# Designing a minibinder against the hydrolase YniC

The binder covers a surface of mixed charge on YniC, a 2-deoxyglucose-6-phosphate hydrolase from Halobacteria. On one side, a helix and the following loop present two histidines and several acidic side chains. On the other, a second helix presents two arginines and a glutamate.

Target sequence: MTAVLCDMDGVIVSSEAHWKRHESEDIYPATVPDQTVPPEETTGMYYREIYDYLDDNYGAAISREEFLELFEAAGRQIYGEEAEIVAGVPELLRDVRADGNSVSLVTSSPHHWIDVVLDRFDLEDDFDAIVSAADVERGKPAADVYERAAERAGEDPSDCVAIEDSTNGASAAKAAGAFTIGFTGVHSDIDRSIPDVVAEDVEELRELLLEQL

The 94-residue starting minibinder: SLFGRVMQGSPEARRFYRRFRAALRSNGKEPFRATDEDYEVLRRVGESLSPEDLAEVIAELKAAKAEAESANDRRALRLVIDAFGNVQIDKGRR

Modelled complex:
């Protein structure tokens, strides 16, 4: 039995392009008005850590509370309306579980957004464990969320397979010791040198994942 | 229930438990939604328990989830199982 550790944004749901749009057009200009912050610098990070990153590296023009309100407003729109399920991915994960492997969700999203996604897309029964950045000391790119997910699965991280769409997420999975599949079928800005292999669509993801099981 | 007993230690835990029970009694009519504050309440309750009591509560919740017929009930139970499971891991590291 192998544990599959699956990212949410850009893997399960098509949220990353929407996040990047909200970040580049609204959230980051409000937070750092005098400079352009490429959304790629923060892709995959826990939003509370994003504020600290922006304040430390650029100087925040708004309070943490104001920043969180902007993120909450965007999250409601993205997860409640704009994001779509990535066709074929839920079916792949169900096939993996039917073969006797565990599947865990490992995300930088806070629990209330995870719950919205699971409810909206009827995914409640598709994950054996759910780990949020809110559950650990350090978010992606630190290994913490992937180490926690492996522990919840009862596996050594080196016996796990991670699926990630972001540089920070892939770095976190690699730092934990998991075999890491980069997925670019929804989103294309991952540093391809970080994951062990890259799948460019769901059919390739299926092939590469099944080779590891 | 063991879960019911451990949730009596603070006003916030009692409020969570009341909402949790109401959702389960509704047979899916009242979907359960947890806030970030609710997850923090669960973390604090789990931290207050001995490792043995925490394991017993988790086992009770897993047994209830295995028998639950509605997706809403399974979700409510999973939320608590996950929150307590994370605390269990953290306690084991100490």
């Amino acid at each position: 039995m192998t544990a599959v550790l699956c990212d949410m944004d850009g893997v399960i749901v098509s949220s990353e392009a929407h996040w990047k749009r909200h970040e580049s057009e609204d959230i980051y200009p409000a937070t750092v008005p005098d400079q352009t912050v490429p959304p790629e610098e923060t892709t995959g990070m826990y939003y509370r850590e994003i504020y600290d990153y922006l304040d430390d590296n650029y100087g925040a023009a708004i309070s943490r509370e104001e920043f969180l309100e902007l993120f909450e407003a965007a999250g409601r729109q993205i997860y409640g309306e704009e994001a779509e399920i990535v066709a074929g991915v839920p079916e792949l994960l169900r096939d993996v579980r039917a073969d006797g492997n565990s599947v865990s969700l490992v995300t930088s999203s806070p629990h209330h957004w995870i719950d919205v996604v699971l409810d909206r897309f009827d995914l409640e029964d598709d994950f054996d464990a759910i780990v949020s950045a809110a559950d650990v000391e350090r978010g992606k790119p630190a290994a913490d969320v992937y180490e926690r997910a492996a522990e919840r699965a009862g596996e050594d991280p080196s016996d796990c397979v991670a699926i990630e769409d972001s540089t920070n997420g892939a770095s976190a999975a690699k730092a934990a010791g998991a075999f890491t599949i980069g997925f670019t079928g929804v989103h294309s800005d991952i540093d391809r040198s970080i994951p062990d292999v890259v799948a460019e669509d769901v059919e390739e993801l299926r092939e590469l994942l099944l080779e590891q099981l | 229930s063991l879960f019911g007993r451990v949730m009596q230690g603070s006003p916030e835990a009692r409020r969570f438990y009341r909402r949790f029970r109401a959702a389960l009694r509704s047979n899916g009519k009242e979907p359960f939604r947890a806030t970030d504050e609710d997850y923090e309440v669960l973390r604090r309750v789990g931290e207050s328990l001995s490792p043995e009591d925490l394991a017993e509560v988790i086992a009770e919740l897993k047994a209830a989830k295995a028998e639950a017929e509605s997706a809403n009930d399974r979700r409510a139970l999973r939320l608590v199982i996950d929150a307590f499971g994370n605390v269990q891991i953290d306690k084991g590291r100490r």

The binder meets this surface with helix 5, helix 3 and the loop leading into helix 3. Each variant makes one or more swaps in the parent sequence, meaning the best design so far, and is compared with it. All structures and binding effects here come from calculation, not experiment.

## 1. Ala34→Asp, Asp82→Ser and Asn86→Asp

Combining Ala34→Asp in the loop with Asp82→Ser and Asn86→Asp in helix 5 gives much lower predicted affinity. In the parent sequence, Asp82 forms a salt bridge with target Arg152, Asn86 hydrogen-bonds to target Asp135, Arg148 and Arg152, and Ala34 grazes target His112 and Asp115. The variant cannot be placed reliably on the target, and no single swap can be blamed.

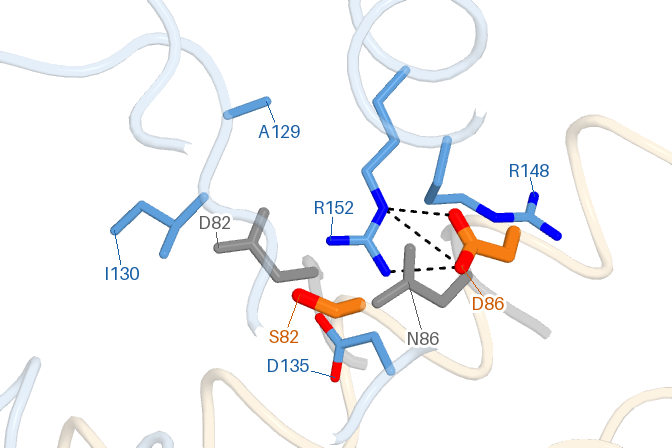
Asn86→Asp and Asp82→Ser, with old side chains in gray, new ones in orange, and target residues including Asp135, Arg148 and Arg152 in blue. The close-ups each come from a single predicted structure, whose polar contacts are dashed; a bond that most other predictions lack is treated as absent in the text.

## 2. Arg74→Lys

Predicted affinity is lower with Arg74→Lys in helix 5. Both side chains rest against target Asp125 and form a salt bridge with it, so the contacts do not explain the loss. Arginine's broader charged group may suit this carboxylate better.

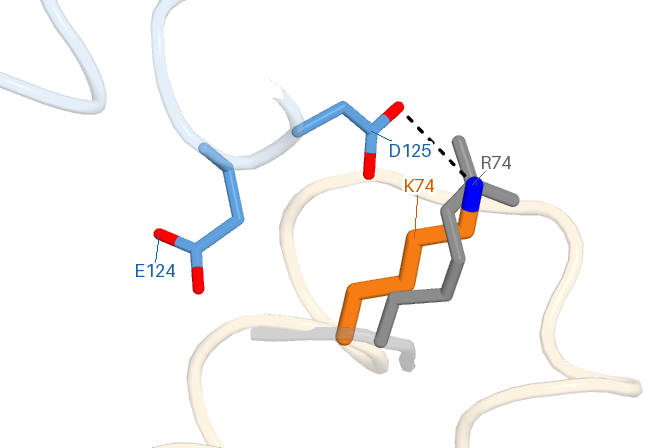
Arg74→Lys beside target Glu124 and Asp125.

## 3. Asp82→Ala

On its own, Asp82→Ala in helix 5 lowers predicted affinity sharply. Alanine lacks the carboxylate that pairs with target Arg152, and no dependable binding arrangement emerges. This suggests that the salt bridge anchors the helix, and that losing it could account for variant 1.

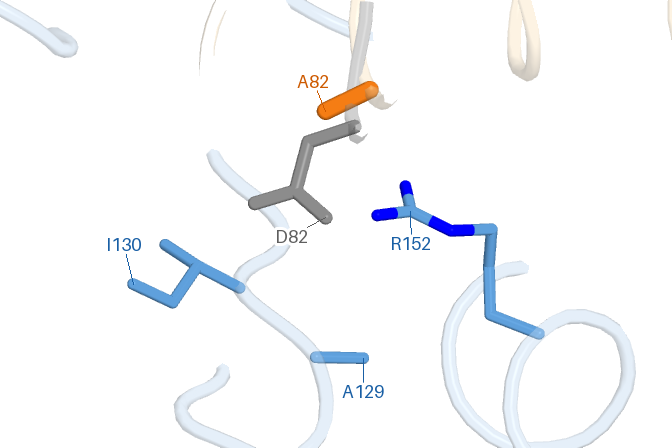
Asp82→Ala with target Ala129, Ile130 and Arg152.

## 4. Ala71→Glu

The helix 5 swap Ala71→Glu has lower predicted affinity than the parent sequence. Alanine only brushes target Glu124, whereas glutamate lies against it and approaches target Asp122. Repulsion from this acidic loop is a likely cause. Binder Asp82 also loses its packing against target Arg152.

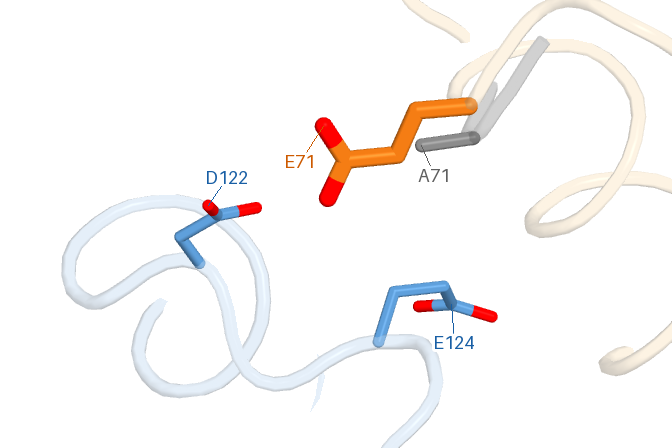
Ala71→Glu near target Asp122 and Glu124.

## 5. Tyr39→Leu, Arg74→Gln and Asp82→Phe

With Tyr39→Leu in helix 3, plus Arg74→Gln and Asp82→Phe in helix 5, predicted affinity is far lower. The swaps remove the groups that hydrogen-bond to target Asp115 and form salt bridges with target Asp125 and Arg152. The modelled complex is too uncertain to reveal new contacts, though losing binder Asp82 may be explanation enough.

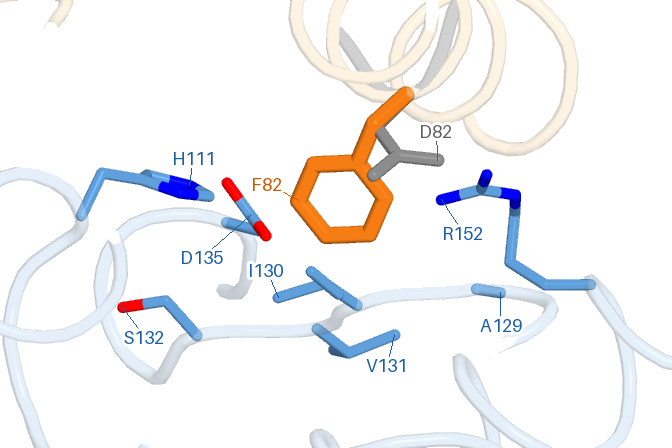
Asp82→Phe, with the variant overlaid on the parent sequence's pose, among target residues including Ile130, Asp135 and Arg152.

## 6. Ile81→His, Asp82→His and Arg93→Lys

Three helix 5 swaps, Ile81→His, Asp82→His and Arg93→Lys, leave predicted affinity much lower. In the parent sequence, Ile81 makes only glancing contact with target Arg152, and Arg93 pairs with target Glu151. The variant has no trustworthy placement. Histidine, being mostly neutral, probably cannot replace the charge of binder Asp82, although the other swaps may contribute.

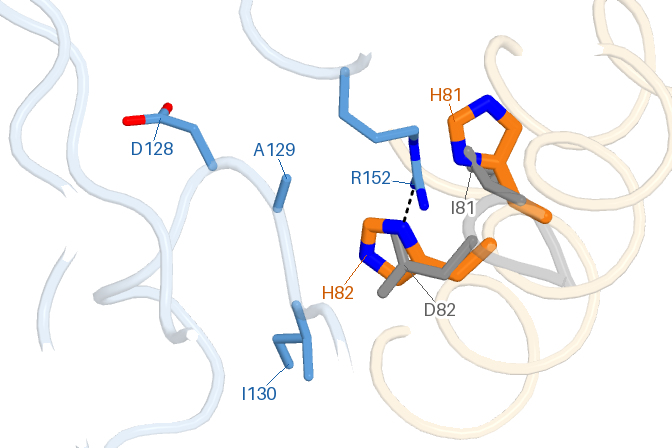
Asp82→His and Ile81→His with target Asp128, Ala129, Ile130 and Arg152.

## 7. Ala34→Arg, Asp36→Tyr and Arg75→Tyr

This variant carries Ala34→Arg in the loop, Asp36→Tyr in helix 3 and Arg75→Tyr in helix 5, and its predicted affinity is lower. Arg34 gains a hydrogen bond to target His111, and Tyr75 gains one to target Asp115. However, Tyr36 gives up aspartate's hydrogen bond to target His112, and binder Arg78 loses its salt bridge with target Asp115. The losses appear to outweigh the gains.

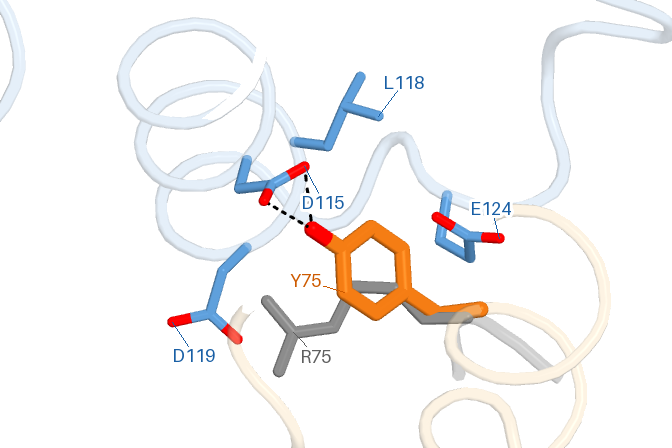
Arg75→Tyr with target Asp115, Leu118, Asp119 and Glu124.

## 8. Gly85→Arg

Gly85→Arg in helix 5 leaves predicted affinity essentially unchanged. Glycine scarcely reaches target Arg152, while arginine packs against it but brings two positive charges together. The effects plausibly cancel, and the starting design remains the parent sequence.

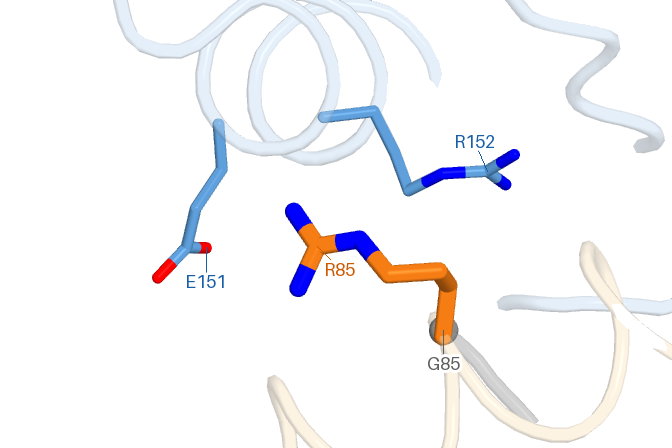
Gly85→Arg beside target Glu151 and Arg152.

## 9. Leu79→Phe

Predicted affinity is higher with Leu79→Phe in helix 5. Leucine only skims target Asp115, but phenylalanine settles against target His111, whose flat ring is a natural partner for an aromatic side chain.

Contacts shift elsewhere too. The backbone of binder Ala34 gains hydrogen bonds to target Asp115 and the backbone of His112, and binder Asp36 gains one to target Tyr46. Binder Asn86 and Ile89 let go of target Asp135 and Arg148, respectively. The benefit may come from both ring packing and a better seated loop. Phe79 is carried forward.

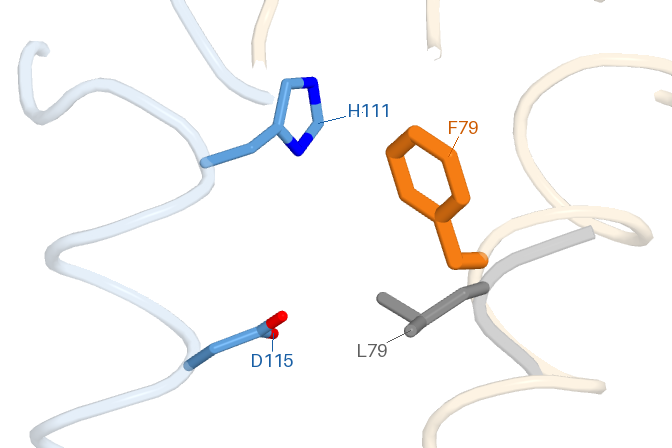
Leu79→Phe with target His111 and Asp115.

## 10. Asn86→Asp

Made alone, Asn86→Asp in helix 5 gives higher predicted affinity and joins the parent sequence. Asparagine rests on target Arg148 and hydrogen-bonds to target Arg152. Aspartate, nearly identical in shape, keeps the packing and forms salt bridges with both arginines, which probably explains the gain.

Variant 1 includes this same swap, but lacks Asp82 and Phe79 and carries Asp34. A poor combination therefore does not rule out each of its parts.

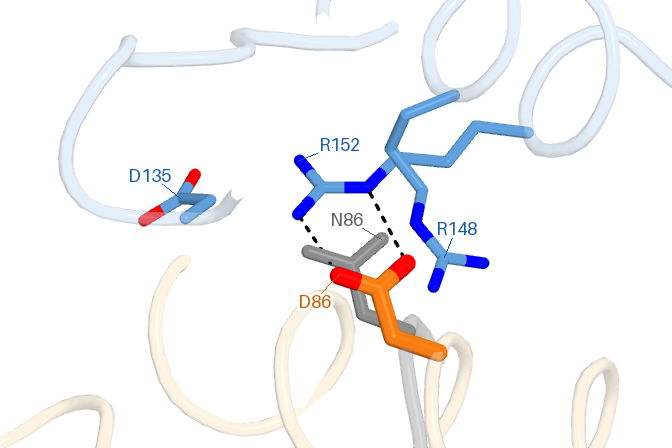
Asn86→Asp with target Asp135, Arg148 and Arg152.

## 11. Asp90→Tyr

Further along helix 5, Asp90→Tyr lowers predicted affinity. Aspartate forms a salt bridge with target Arg148, whereas tyrosine finds no lasting contact. A new hydrogen bond from binder Tyr39 to that arginine apparently does not compensate.

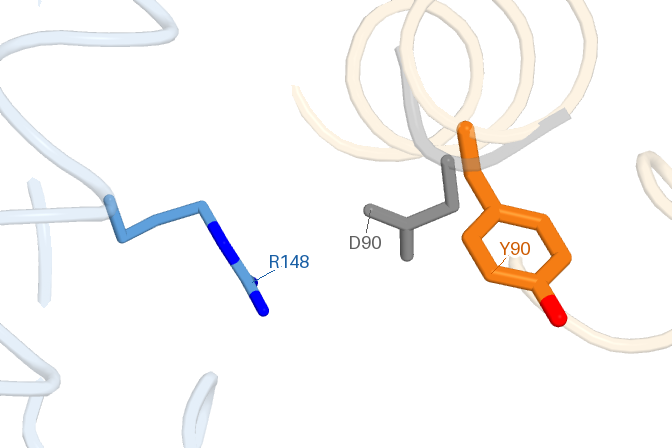
Asp90→Tyr near target Arg148.

## 12. Tyr39→Phe

With Tyr39→Phe in helix 3, predicted affinity stays about level. Removing the hydroxyl costs a hydrogen bond to the backbone of target Asp135, but the ring still lies against that residue and also meets target His111. The ring seems to matter more than the hydroxyl. The parent sequence keeps Tyr39.

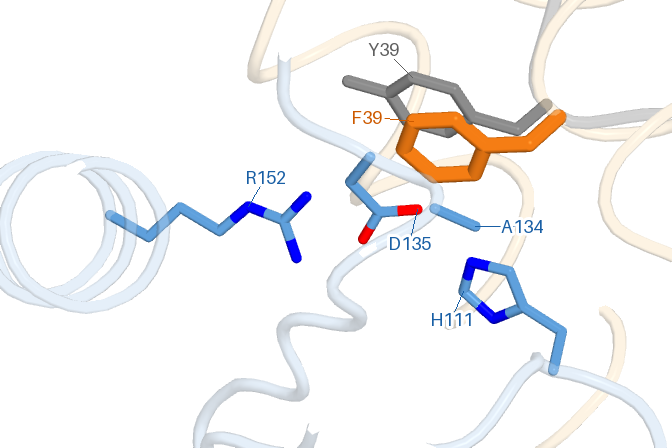
Tyr39→Phe with target His111, Ala134, Asp135 and Arg152.

## 13. Asp90→Asn

The helix 5 swap Asp90→Asn results in lower predicted affinity. Asparagine preserves aspartate's size, yet loses the salt bridge with target Arg148 and makes no stable contact in its place. Since a bulky and a similarly sized neutral replacement both fall short, negative charge is probably what counts here.

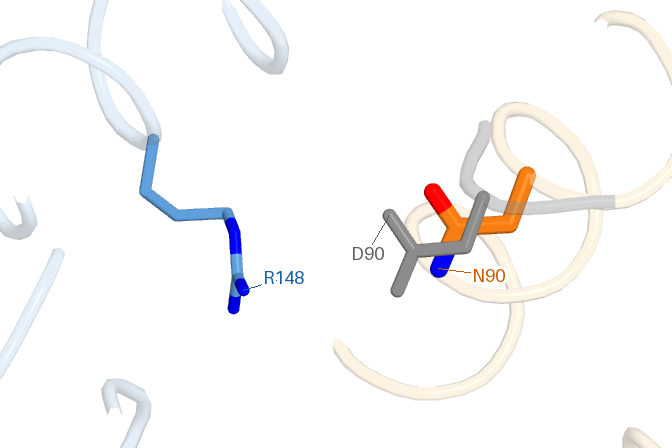
Asp90→Asn near target Arg148.

## 14. Ala34→Val, Ala76→Lys and Gly85→Ala

Together, Ala34→Val in the loop and Ala76→Lys and Gly85→Ala in helix 5 give higher predicted affinity. Val34 keeps the backbone hydrogen bond with target His112 and packs against target Asp115, in place of a hydrogen bond to it. Ala85 touches target Arg152 without the charge that arginine brings in variant 8, and alanine generally favors a helix more than glycine does. Position 76 makes no persistent target contact before or after.

Binder Arg33 and Arg75 also gain salt bridges with target Asp115. The credit cannot be divided among the swaps, and all three are carried forward.

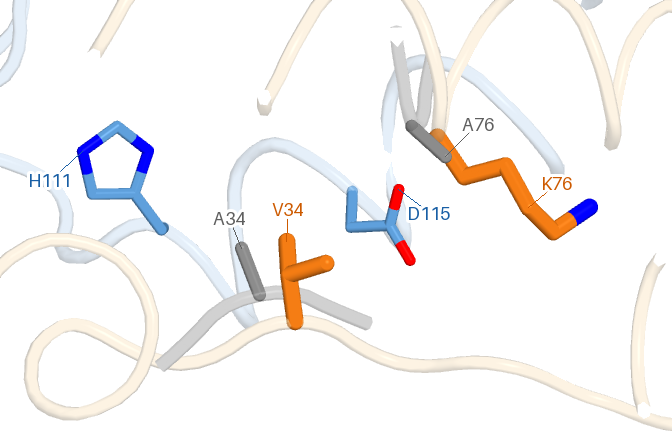
Ala34→Val and Ala76→Lys, shown with target His111 and Asp115.

## 15. Glu30→Ile, Asp38→Asn and Tyr39→Phe

When Glu30→Ile in the loop accompanies Asp38→Asn and Tyr39→Phe in helix 3, predicted affinity is lower. Positions 30 and 38 have no regular target contact in either design, and both rings at position 39 lie against target His111 and Asp135. Nearby, binder Arg33 loses its hold on target Asp115 and Val116. Because Tyr39→Phe is neutral in variant 12, the other swaps may be disturbing the loop indirectly, though neither is tested alone.

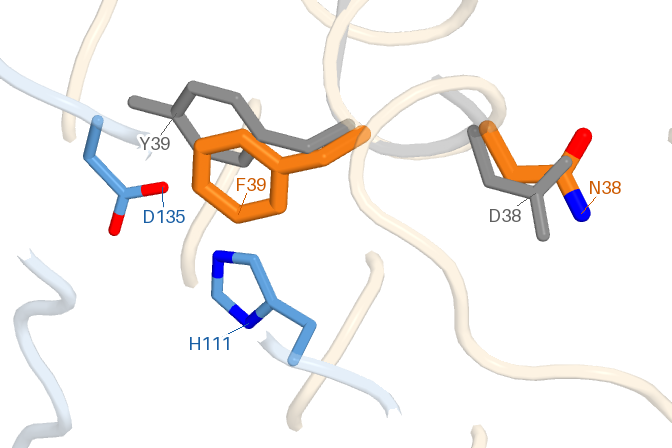
Tyr39→Phe and Asp38→Asn with target His111 and Asp135.

## 16. Arg33→Glu

Reversing a loop charge with Arg33→Glu lowers predicted affinity. Arginine lies across target Asp115 and Val116 and forms salt bridges with Asp115 and Asp119. Glutamate keeps none of these contacts, presumably because the acidic patch repels it. Neighboring binder Val34 also loses its backbone hydrogen bond with target His112.

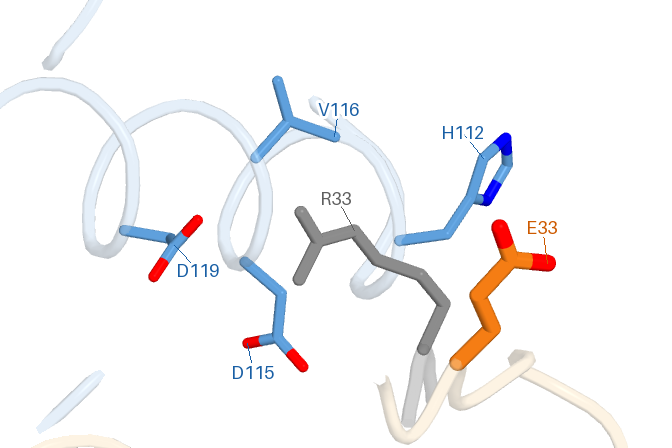
Arg33→Glu with target His112, Asp115, Val116 and Asp119.

## 17. Arg33→Glu, Phe79→Tyr and Asp82→Asn

Pairing the loop swap Arg33→Glu with Phe79→Tyr and Asp82→Asn in helix 5 makes predicted affinity far lower. Glu33 again fails to engage the target. Tyr79 stays against target His111 and adds a hydrogen bond to target Asp115, while Asn82 offers target Arg152 a hydrogen bond instead of a salt bridge. The drop exceeds that of Arg33→Glu alone, which fits a need for charge at position 82, although Tyr79 may share the blame.

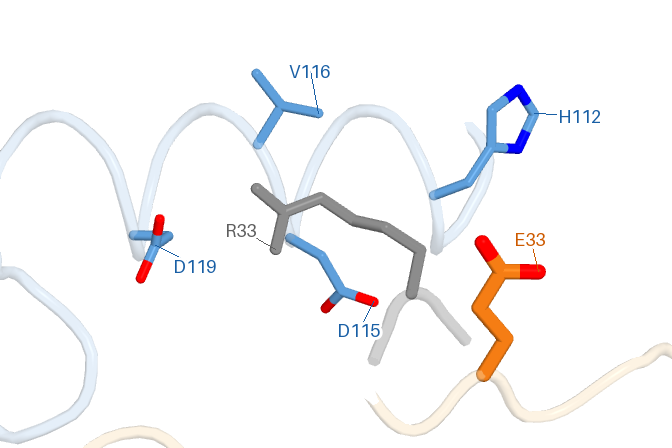
The Arg33→Glu swap of this variant, with target His112, Asp115, Val116 and Asp119.

## What this target wants from a binder

Variant 14 is the best design, with much higher predicted affinity than the start and a confidently modelled interface. It carries Ala34→Val, Ala76→Lys, Leu79→Phe, Gly85→Ala and Asn86→Asp.

Final sequence: SLFGRVMQGSPEARRFYRRFRAALRSNGKEPFRVTDEDYEVLRRVGESLSPEDLAEVIAELKAAKAEAESANDRRKLRFVIDAFADVQIDKGRR

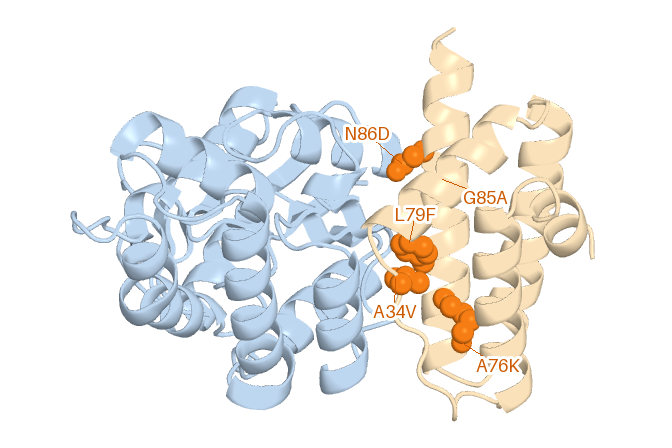
The final complex, with the target in pale blue, the binder in pale orange, and side chains that differ from the start as orange spheres.

The predictions favor a row of aspartates at binder positions 82, 86 and 90, facing target Arg148 and Arg152 from successive helical turns. Asp82 appears the most important, as every variant replacing it fares far worse. Opposite the acidic patch, they favor arginines: Arg33 and Arg75 for target Asp115 and Asp119, Arg78 for target Glu124, and Arg74 for target Asp125. Of these, only positions 33 and 74 are tested singly.

Between the charged regions, the predictions favor aromatic rings near target His111, with phenylalanine at binder position 79 and tyrosine or phenylalanine at 39. Binder Asp36 supplies hydrogen bonds, and compact nonpolar side chains fit at 34 and 85, though their support comes from a combined variant.

They argue against neutralizing the aspartate row, placing acidic residues at binder positions 33 or 71, and assuming that lysine can stand in for Arg74.